Target, a bacterial SnoaL-like domain-containing protein: MDDIEAIKQLKARYCRLLDTKDWAGYRQVLTDDVVMDTTDSGGDVIAGGDPFLDFLQVALAGTVTVHQCHTPEITVTSPSSADGIWAMEDRVRFPDGSDLNGFGHYHETYEKSDGAWRIKSSRLTRLRMDFSKPESG

Starting design, a 67-residue minibinder: SPKDEVKAELERLRDKGIISEETARKLWNIVEEIEEVDFYMGEEILAIFERKGNTFKQLAVLPRKKR

This is the structural model for those sequences.
Amino acid sequence: MDDIEAIKQLKARYCRLLDTKDWAGYRQVLTDDVVMDTTDSGGDVIAGGDPFLDFLQVALAGTVTVHQCHTPEITVTSPSSADGIWAMEDRVRFPDGSDLNGFGHYHETYEKSDGAWRIKSSRLTRLRMDFSKPESG
Amino acid sequence: SPKDEVKAELERLRDKGIISEETARKLWNIVEEIEEVDFYMGEEILAIFERKGNTFKQLAVLPRKKR
Repeated sequence: MDDIEAIKQLKARYCRLLDTKDWAGYRQVLTDDVVMDTTDSGGDVIAGGDPFLDFLQVALAGTVTVHQCHTPEITVTSPSSADGIWAMEDRVRFPDGSDLNGFGHYHETYEKSDGAWRIKSSRLTRLRMDFSKPESG
Repeated sequence: SPKDEVKAELERLRDKGIISEETARKLWNIVEEIEEVDFYMGEEILAIFERKGNTFKQLAVLPRKKR
């Protein structure tokens, strides 16, 4: 499989494993030293795959999520490194019926190690976010 | 009001040591300054949003329990 196709499949697994809350599988899409920049979503810069999973498990507890990524611009920058920009849409349904729908771009770097590509860094930038509560006064 | 509810929860989270005083103060001041706030407050998290014209900006996602 060529590197660009492998990176597309990596991002597909990222979205699927996140949305199915397969944390063991999801951890494998990230490098151990991944840097996740959540600042455009109201969070922090989180260094490390394990700390980031700890954050996600709390943040997404009880939710139903859908993440979909499209139209990537991927550049392989060396035999073991690449960059990518993805259009994306996400949705989060909270236990009380509140709903979050966001649109933006993932800005990522990738690293190939032991024949496998993983996400080395990721930042989600937001163009639009819709939030609604179930019926209210 | 939504602002009062969010501010009260920020103070509770600070007092319980769940978030830092710096985080609580920063968000408290932002919530005071913005025109309109909305939120999700569930068992595990507080999510805070600012209405910005015809869209929202997520300001924070905070734990509600110590880990």

The site on the target includes a hydrophobic strand surface (F94, L100, M129, F131), a helical patch (F55, V58, A59) and loop residues such as S41 to D44, P95, D96 and K133. The binder meets it mainly with three strands. Every structure here, and every gain, loss or lack of change, is estimated by computation rather than measured.

## Positions 40 and 49

What does Y40M/F49L do to the starting design? It is predicted to bind far worse. Binder Y40, on the first strand, lies against target F94, P95 and D96, while F49, on the second, covers target L100, M129 and F131. With both rings gone, the variant cannot be placed reliably, and neither edit can be blamed alone.

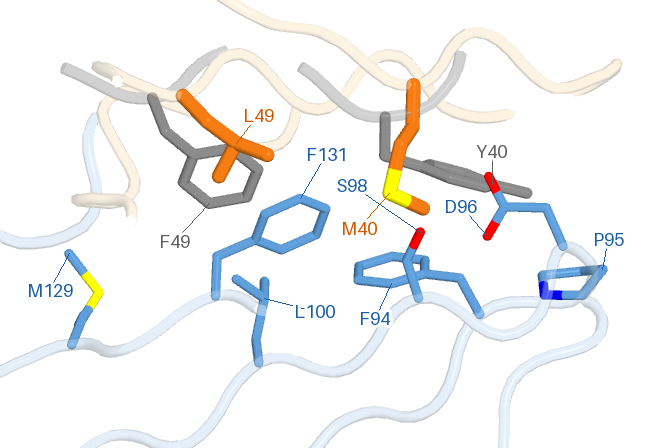
Y40M/F49L near target F94, P95, L100 and F131, with old side chains gray, new ones orange and target residues blue. Dashes in these pictures mark polar contacts in a single prediction; the text counts only contacts that most of the models share.

## Position 56

How does F56M, on the third strand, fare? Predicted affinity is far lower. Binder F56 pairs its backbone with target M129 and rests against D130 and F131. The methionine variant has no dependable pose, so its contacts cannot explain the drop.

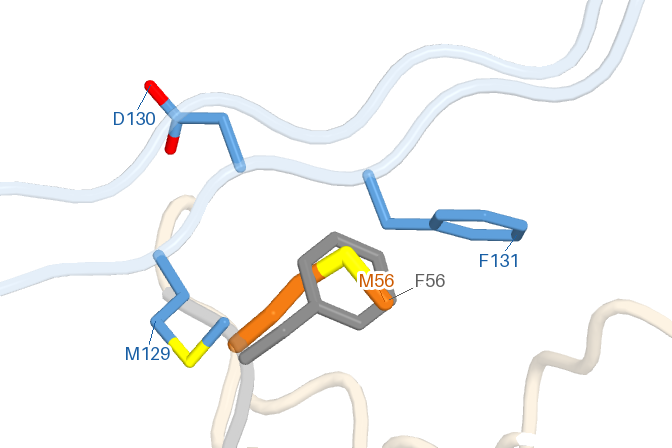
F56M beside target M129, D130 and F131.

## Positions 44 and 56

What about E44D/F56S? The pair is predicted to be harmless but no help, and the starting design remains the running best. The shorter binder loop residue only grazes target A61, which E44 rests against. Serine gives up the ring's contacts with target D130 and F131 but keeps the backbone hydrogen bond to M129, suggesting that the ring is dispensable.

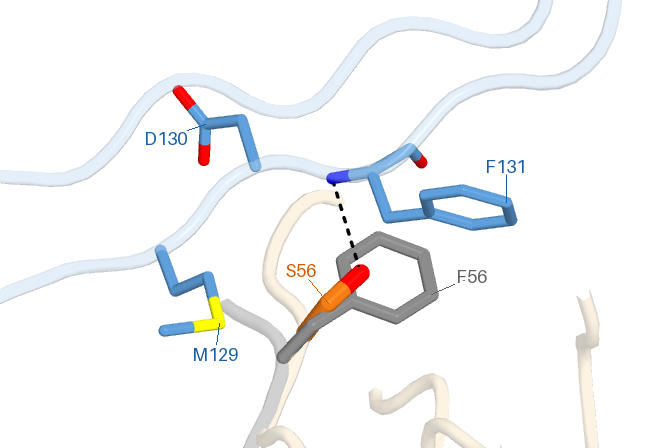
F56S with target M129, D130 and F131.

## Position 47

What happens with A47M, on the second strand? It is expected to enhance affinity, and it joins the running best. Alanine makes no lasting contact, whereas the longer, flexible methionine reaches target F94, probably extending the hydrophobic interface. Binder V61 also gains contact with target F55 and replaces binder Q58 as the backbone partner of target G42.

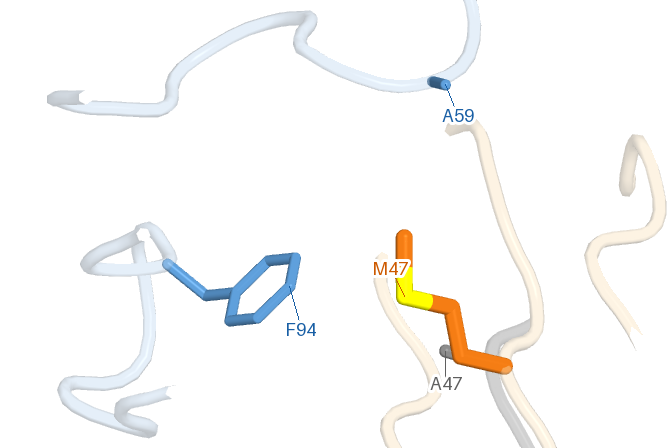
A47M near target A59 and F94.

## Position 40

How does Y40R affect binding? It is predicted to impair binding severely. In the running best, the tyrosine sits against target F94, D96 and F131; with arginine, no reliable pose emerges. Although target D96 offers an opposite charge, a flexible, charged side chain probably suits the two phenylalanines poorly.

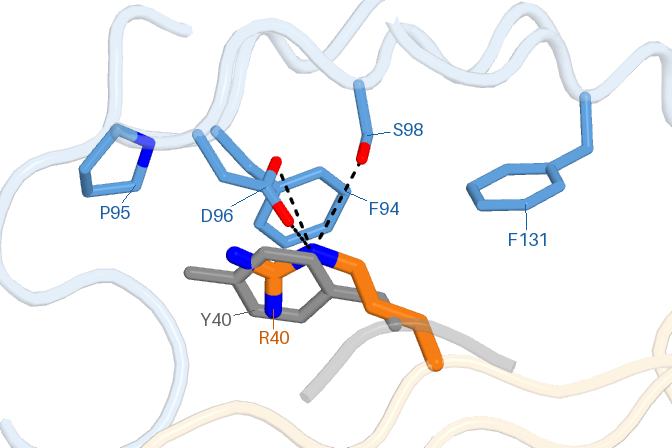
Y40R among target F94, P95, D96 and F131.

## Position 45

What follows from I45F, on the second strand? Predicted affinity falls sharply. Binder I45 meets V58 and A59 on the target helix, and the variant's placement is uncertain. A plausible reading is that a bulky, rigid ring lacks room against this helix.

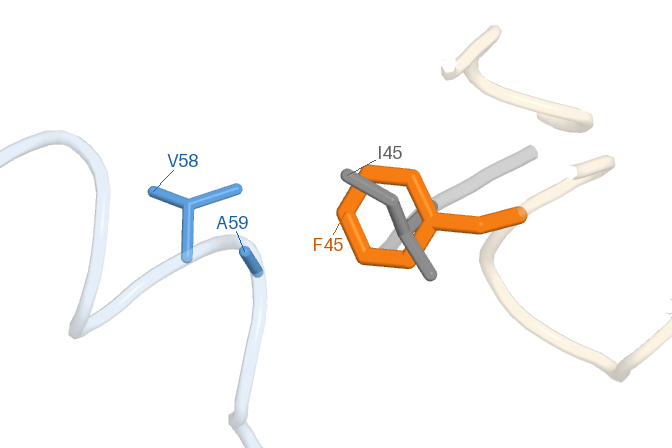
I45F beside target V58 and A59.

## Positions 23 and 56

What does T23K/F56S do? It is predicted to improve binding, and both edits are carried forward. T23, on the binder's second helix, has no steady contact, but lysine forms a salt bridge with target D44. Binder S56 again keeps only the backbone bond to target M129, and binder D38 loses its salt bridge to target K133. The new charge pair is a plausible source of the gain, though no variant tests T23K alone.

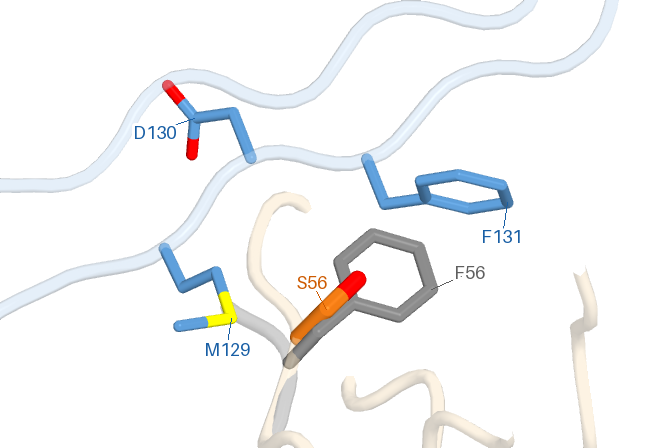
F56S next to target M129, D130 and F131.

## Position 60

How does A60P, on the third strand, compare? It is predicted to bind worse. Both residues only brush target G42, but binder K23 loses its salt bridge and binder V61 leaves target F55. Proline restricts the backbone and lacks an amide hydrogen, so it may distort the strand.

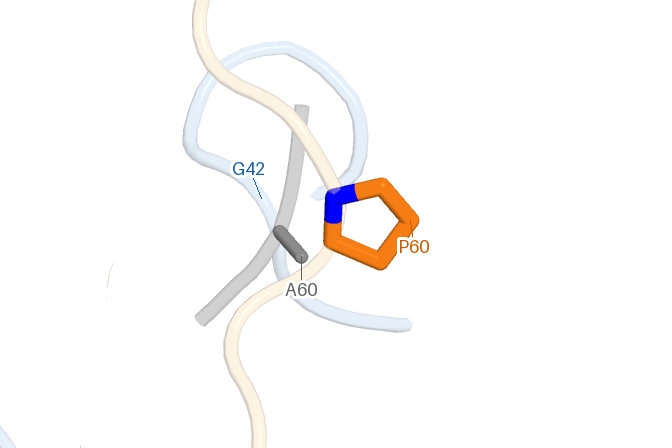
A60P near target G42.

## Position 40

What is the effect of Y40I? It is expected to reduce affinity greatly. Isoleucine keeps target F94 and F131 and picks up S98, but loses P95 and D96. Hydrophobicity alone seems insufficient here; the tyrosine's flat shape and reach toward that loop may matter.

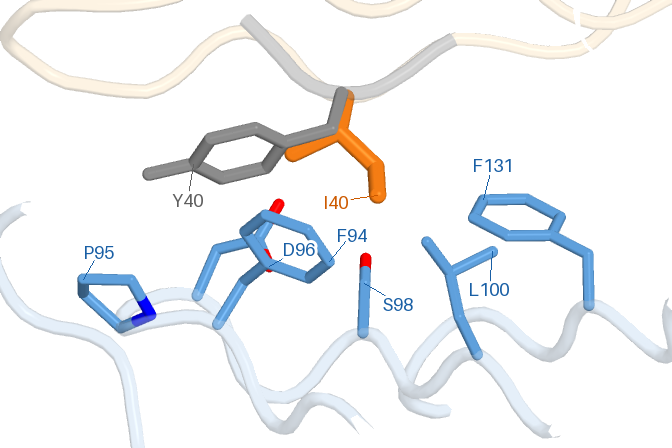
Y40I with target F94, P95, D96, S98 and F131.

## Position 39

And F39Y, next door on the first strand? Predicted affinity is about the same, so F39 stays. Either residue contacts target K133 through a backbone hydrogen bond, which an added ring hydroxyl would not be expected to alter.

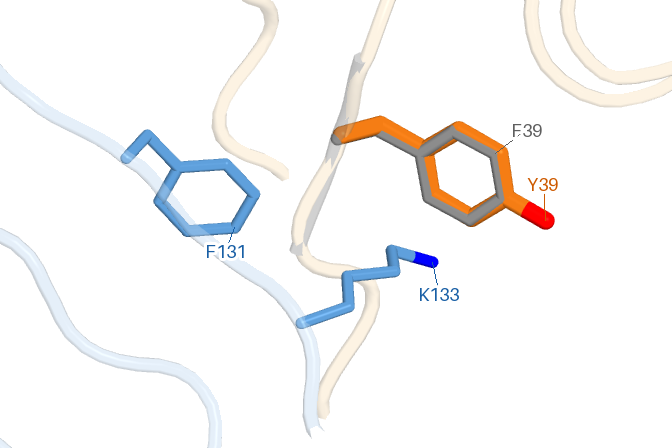
F39Y near target F131 and K133.

## Position 58

What comes of Q58M, on the third strand? It is predicted to be neutral and is not kept. Glutamine hydrogen-bonds to the backbone of target S41 and lies against S41 and M129. Methionine loses the bond but retains that packing and adds target G42, perhaps an even trade.

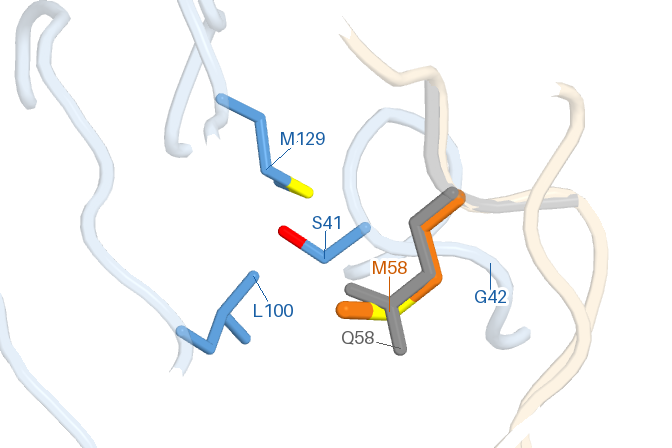
Q58M among target S41, G42 and M129.

## Position 45

How does I45V fare? It is predicted to bind better and becomes the running best. Isoleucine at this stage contacts only target A59, while valine, one carbon smaller, meets both V58 and A59. Binder E44 also gains target A61, and binder M47 gains target A59. Taken with I45F, this suggests that a compact side chain lets the strand settle against the helix.

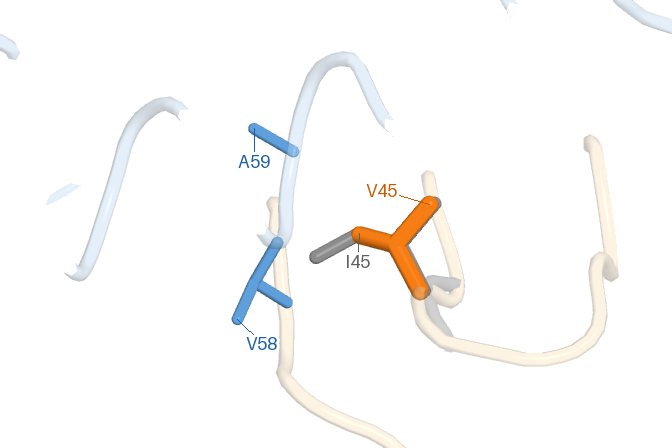
I45V with target V58 and A59.

## Position 60

What does A60L do? It is predicted to be very harmful. Leucine, like alanine, hardly reaches target G42, and binder E44 loses its contact with target A61. Those small changes do not explain so large a drop.

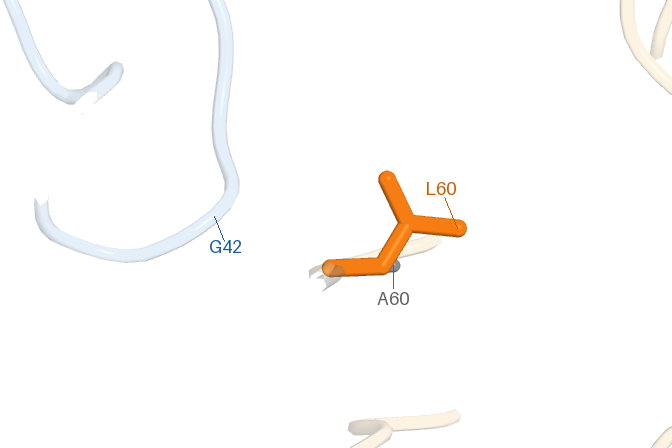
A60L beside target G42.

## Positions 47 and 56

What happens with M47N/S56V? Predicted binding is essentially unchanged, and neither edit is kept. Polar asparagine only skims target F94, where methionine contacts both F94 and A59. Valine keeps the backbone bond to target M129 and adds packing against M129 and F131. A loss at one position may offset a gain at the other, but contacts shift elsewhere too.

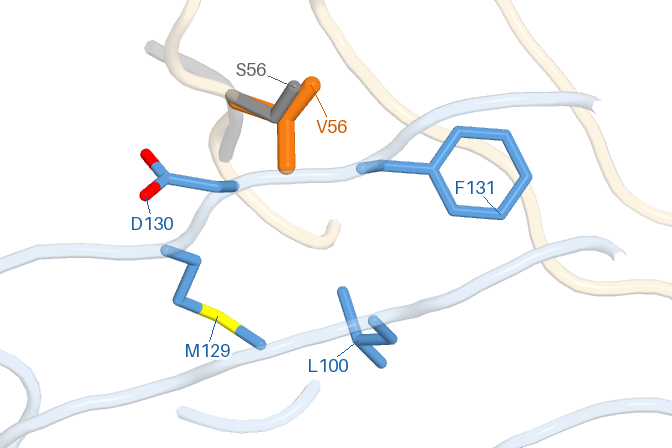
S56V near target M129, D130 and F131.

## Position 40

How does Y40V compare with the running best? Predicted affinity is lower. Valine holds target F94 and F131 but, like isoleucine, misses P95 and D96, again pointing to the value of tyrosine's reach. The contacts do not show why its penalty is milder than isoleucine's.

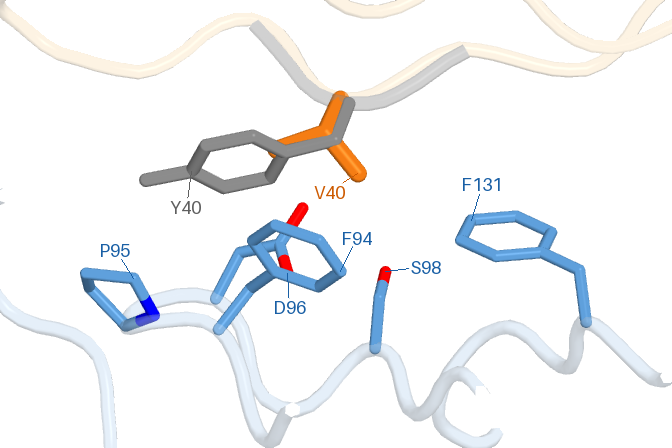
Y40V among target F94, P95, D96 and F131.

## Position 49

What does F49Y change? It is predicted to impair binding. The ring still meets target L100 and F131 but loses M129, despite a new hydrogen bond nearby from binder S56 to the backbone of target F131. A polar hydroxyl is probably costly to bury on this hydrophobic surface.

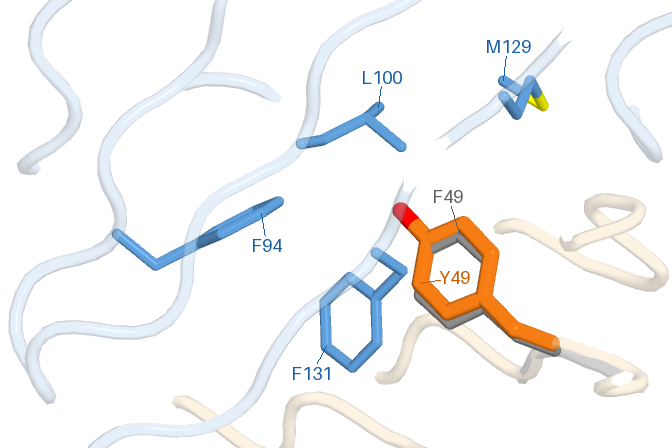
F49Y with target L100, M129 and F131.

## Position 56

What about S56W? It is expected to leave affinity about where it is, so serine stays. Tryptophan keeps the backbone pairing, spreads over target M129, D130 and F131, and hydrogen-bonds to the F131 backbone, while binder Q58 loses its bond to target S41. More contact at this position need not mean better predicted binding.

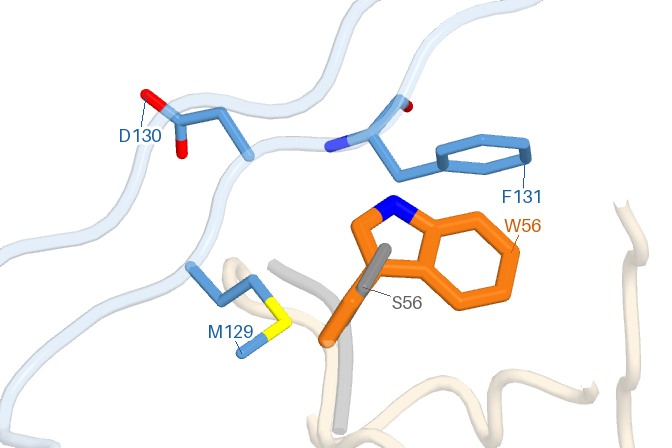
S56W beside target M129, D130 and F131.

## Positions 40 and 61

What is the result of Y40M/V61Y? The variant is predicted to bind far worse. Methionine retains target F94 and F131 but loses P95 and D96. On the third strand, binder Y61 keeps valine's contacts with target G42 and F55, and adds packing on A59 and a hydrogen bond to its backbone. The other position 40 variants make Y40M a likely cause, but V61Y is never tested alone.

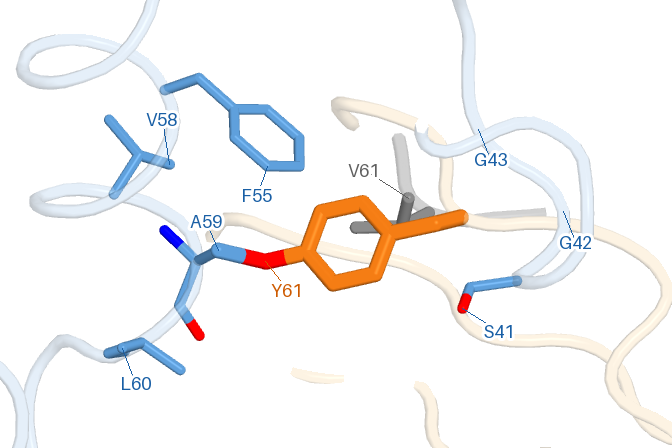
V61Y near target G42, F55 and A59.

## Position 54

How does N54Y, in a binder loop, fare? It is expected to reduce affinity sharply. Asparagine makes only glancing contact with target D130, and the tyrosine variant has no trustworthy pose, so contacts give no explanation. Asparagine can adopt turn geometries that most residues disfavor, and the loop may depend on that.

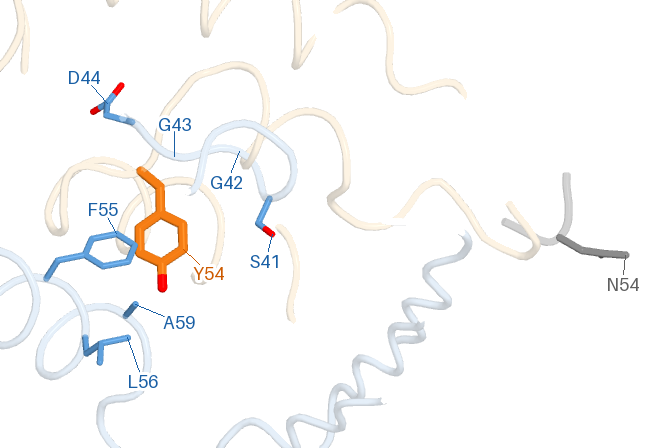
N54Y, laid onto the earlier design's pose, with target S41, G42, D44 and F55.

## The overall best

Which design leads? It carries T23K/I45V/A47M/F56S and is predicted to bind far better than the start, with a confidently modelled interface.

Its sequence: SPKDEVKAELERLRDKGIISEEKARKLWNIVEEIEEVDFYMGEEVLMIFERKGNTSKQLAVLPRKKR

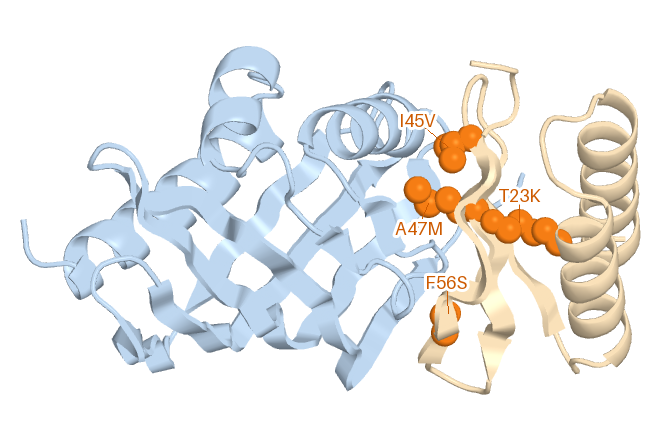
The whole final complex, with the target pale blue, the binder pale orange and side chains that differ from the start as orange spheres.

What does this target want from a binder? The predictions favor two aromatic anchors: tyrosine at binder position 40, spanning target F94, P95, D96 and F131, and phenylalanine at 49, over target L100, M129 and F131. Beside them, they favor a compact valine at 45 against the target helix and a methionine at 47 reaching target A59 and F94. Lysine at 23, paired with target D44, may help as well.

Binder positions 39, 56 and 61 supply backbone hydrogen bonds. Predicted binding tolerates tyrosine at 39, methionine at 58 and side chains as different as serine and tryptophan at 56, although methionine there is an unexplained exception. The predictions argue against aliphatic or positively charged replacements at 40, a bulky ring at 45, a hydroxyl at 49, tyrosine at 54, and proline or leucine at 60, even though positions 54 and 60 scarcely meet the target.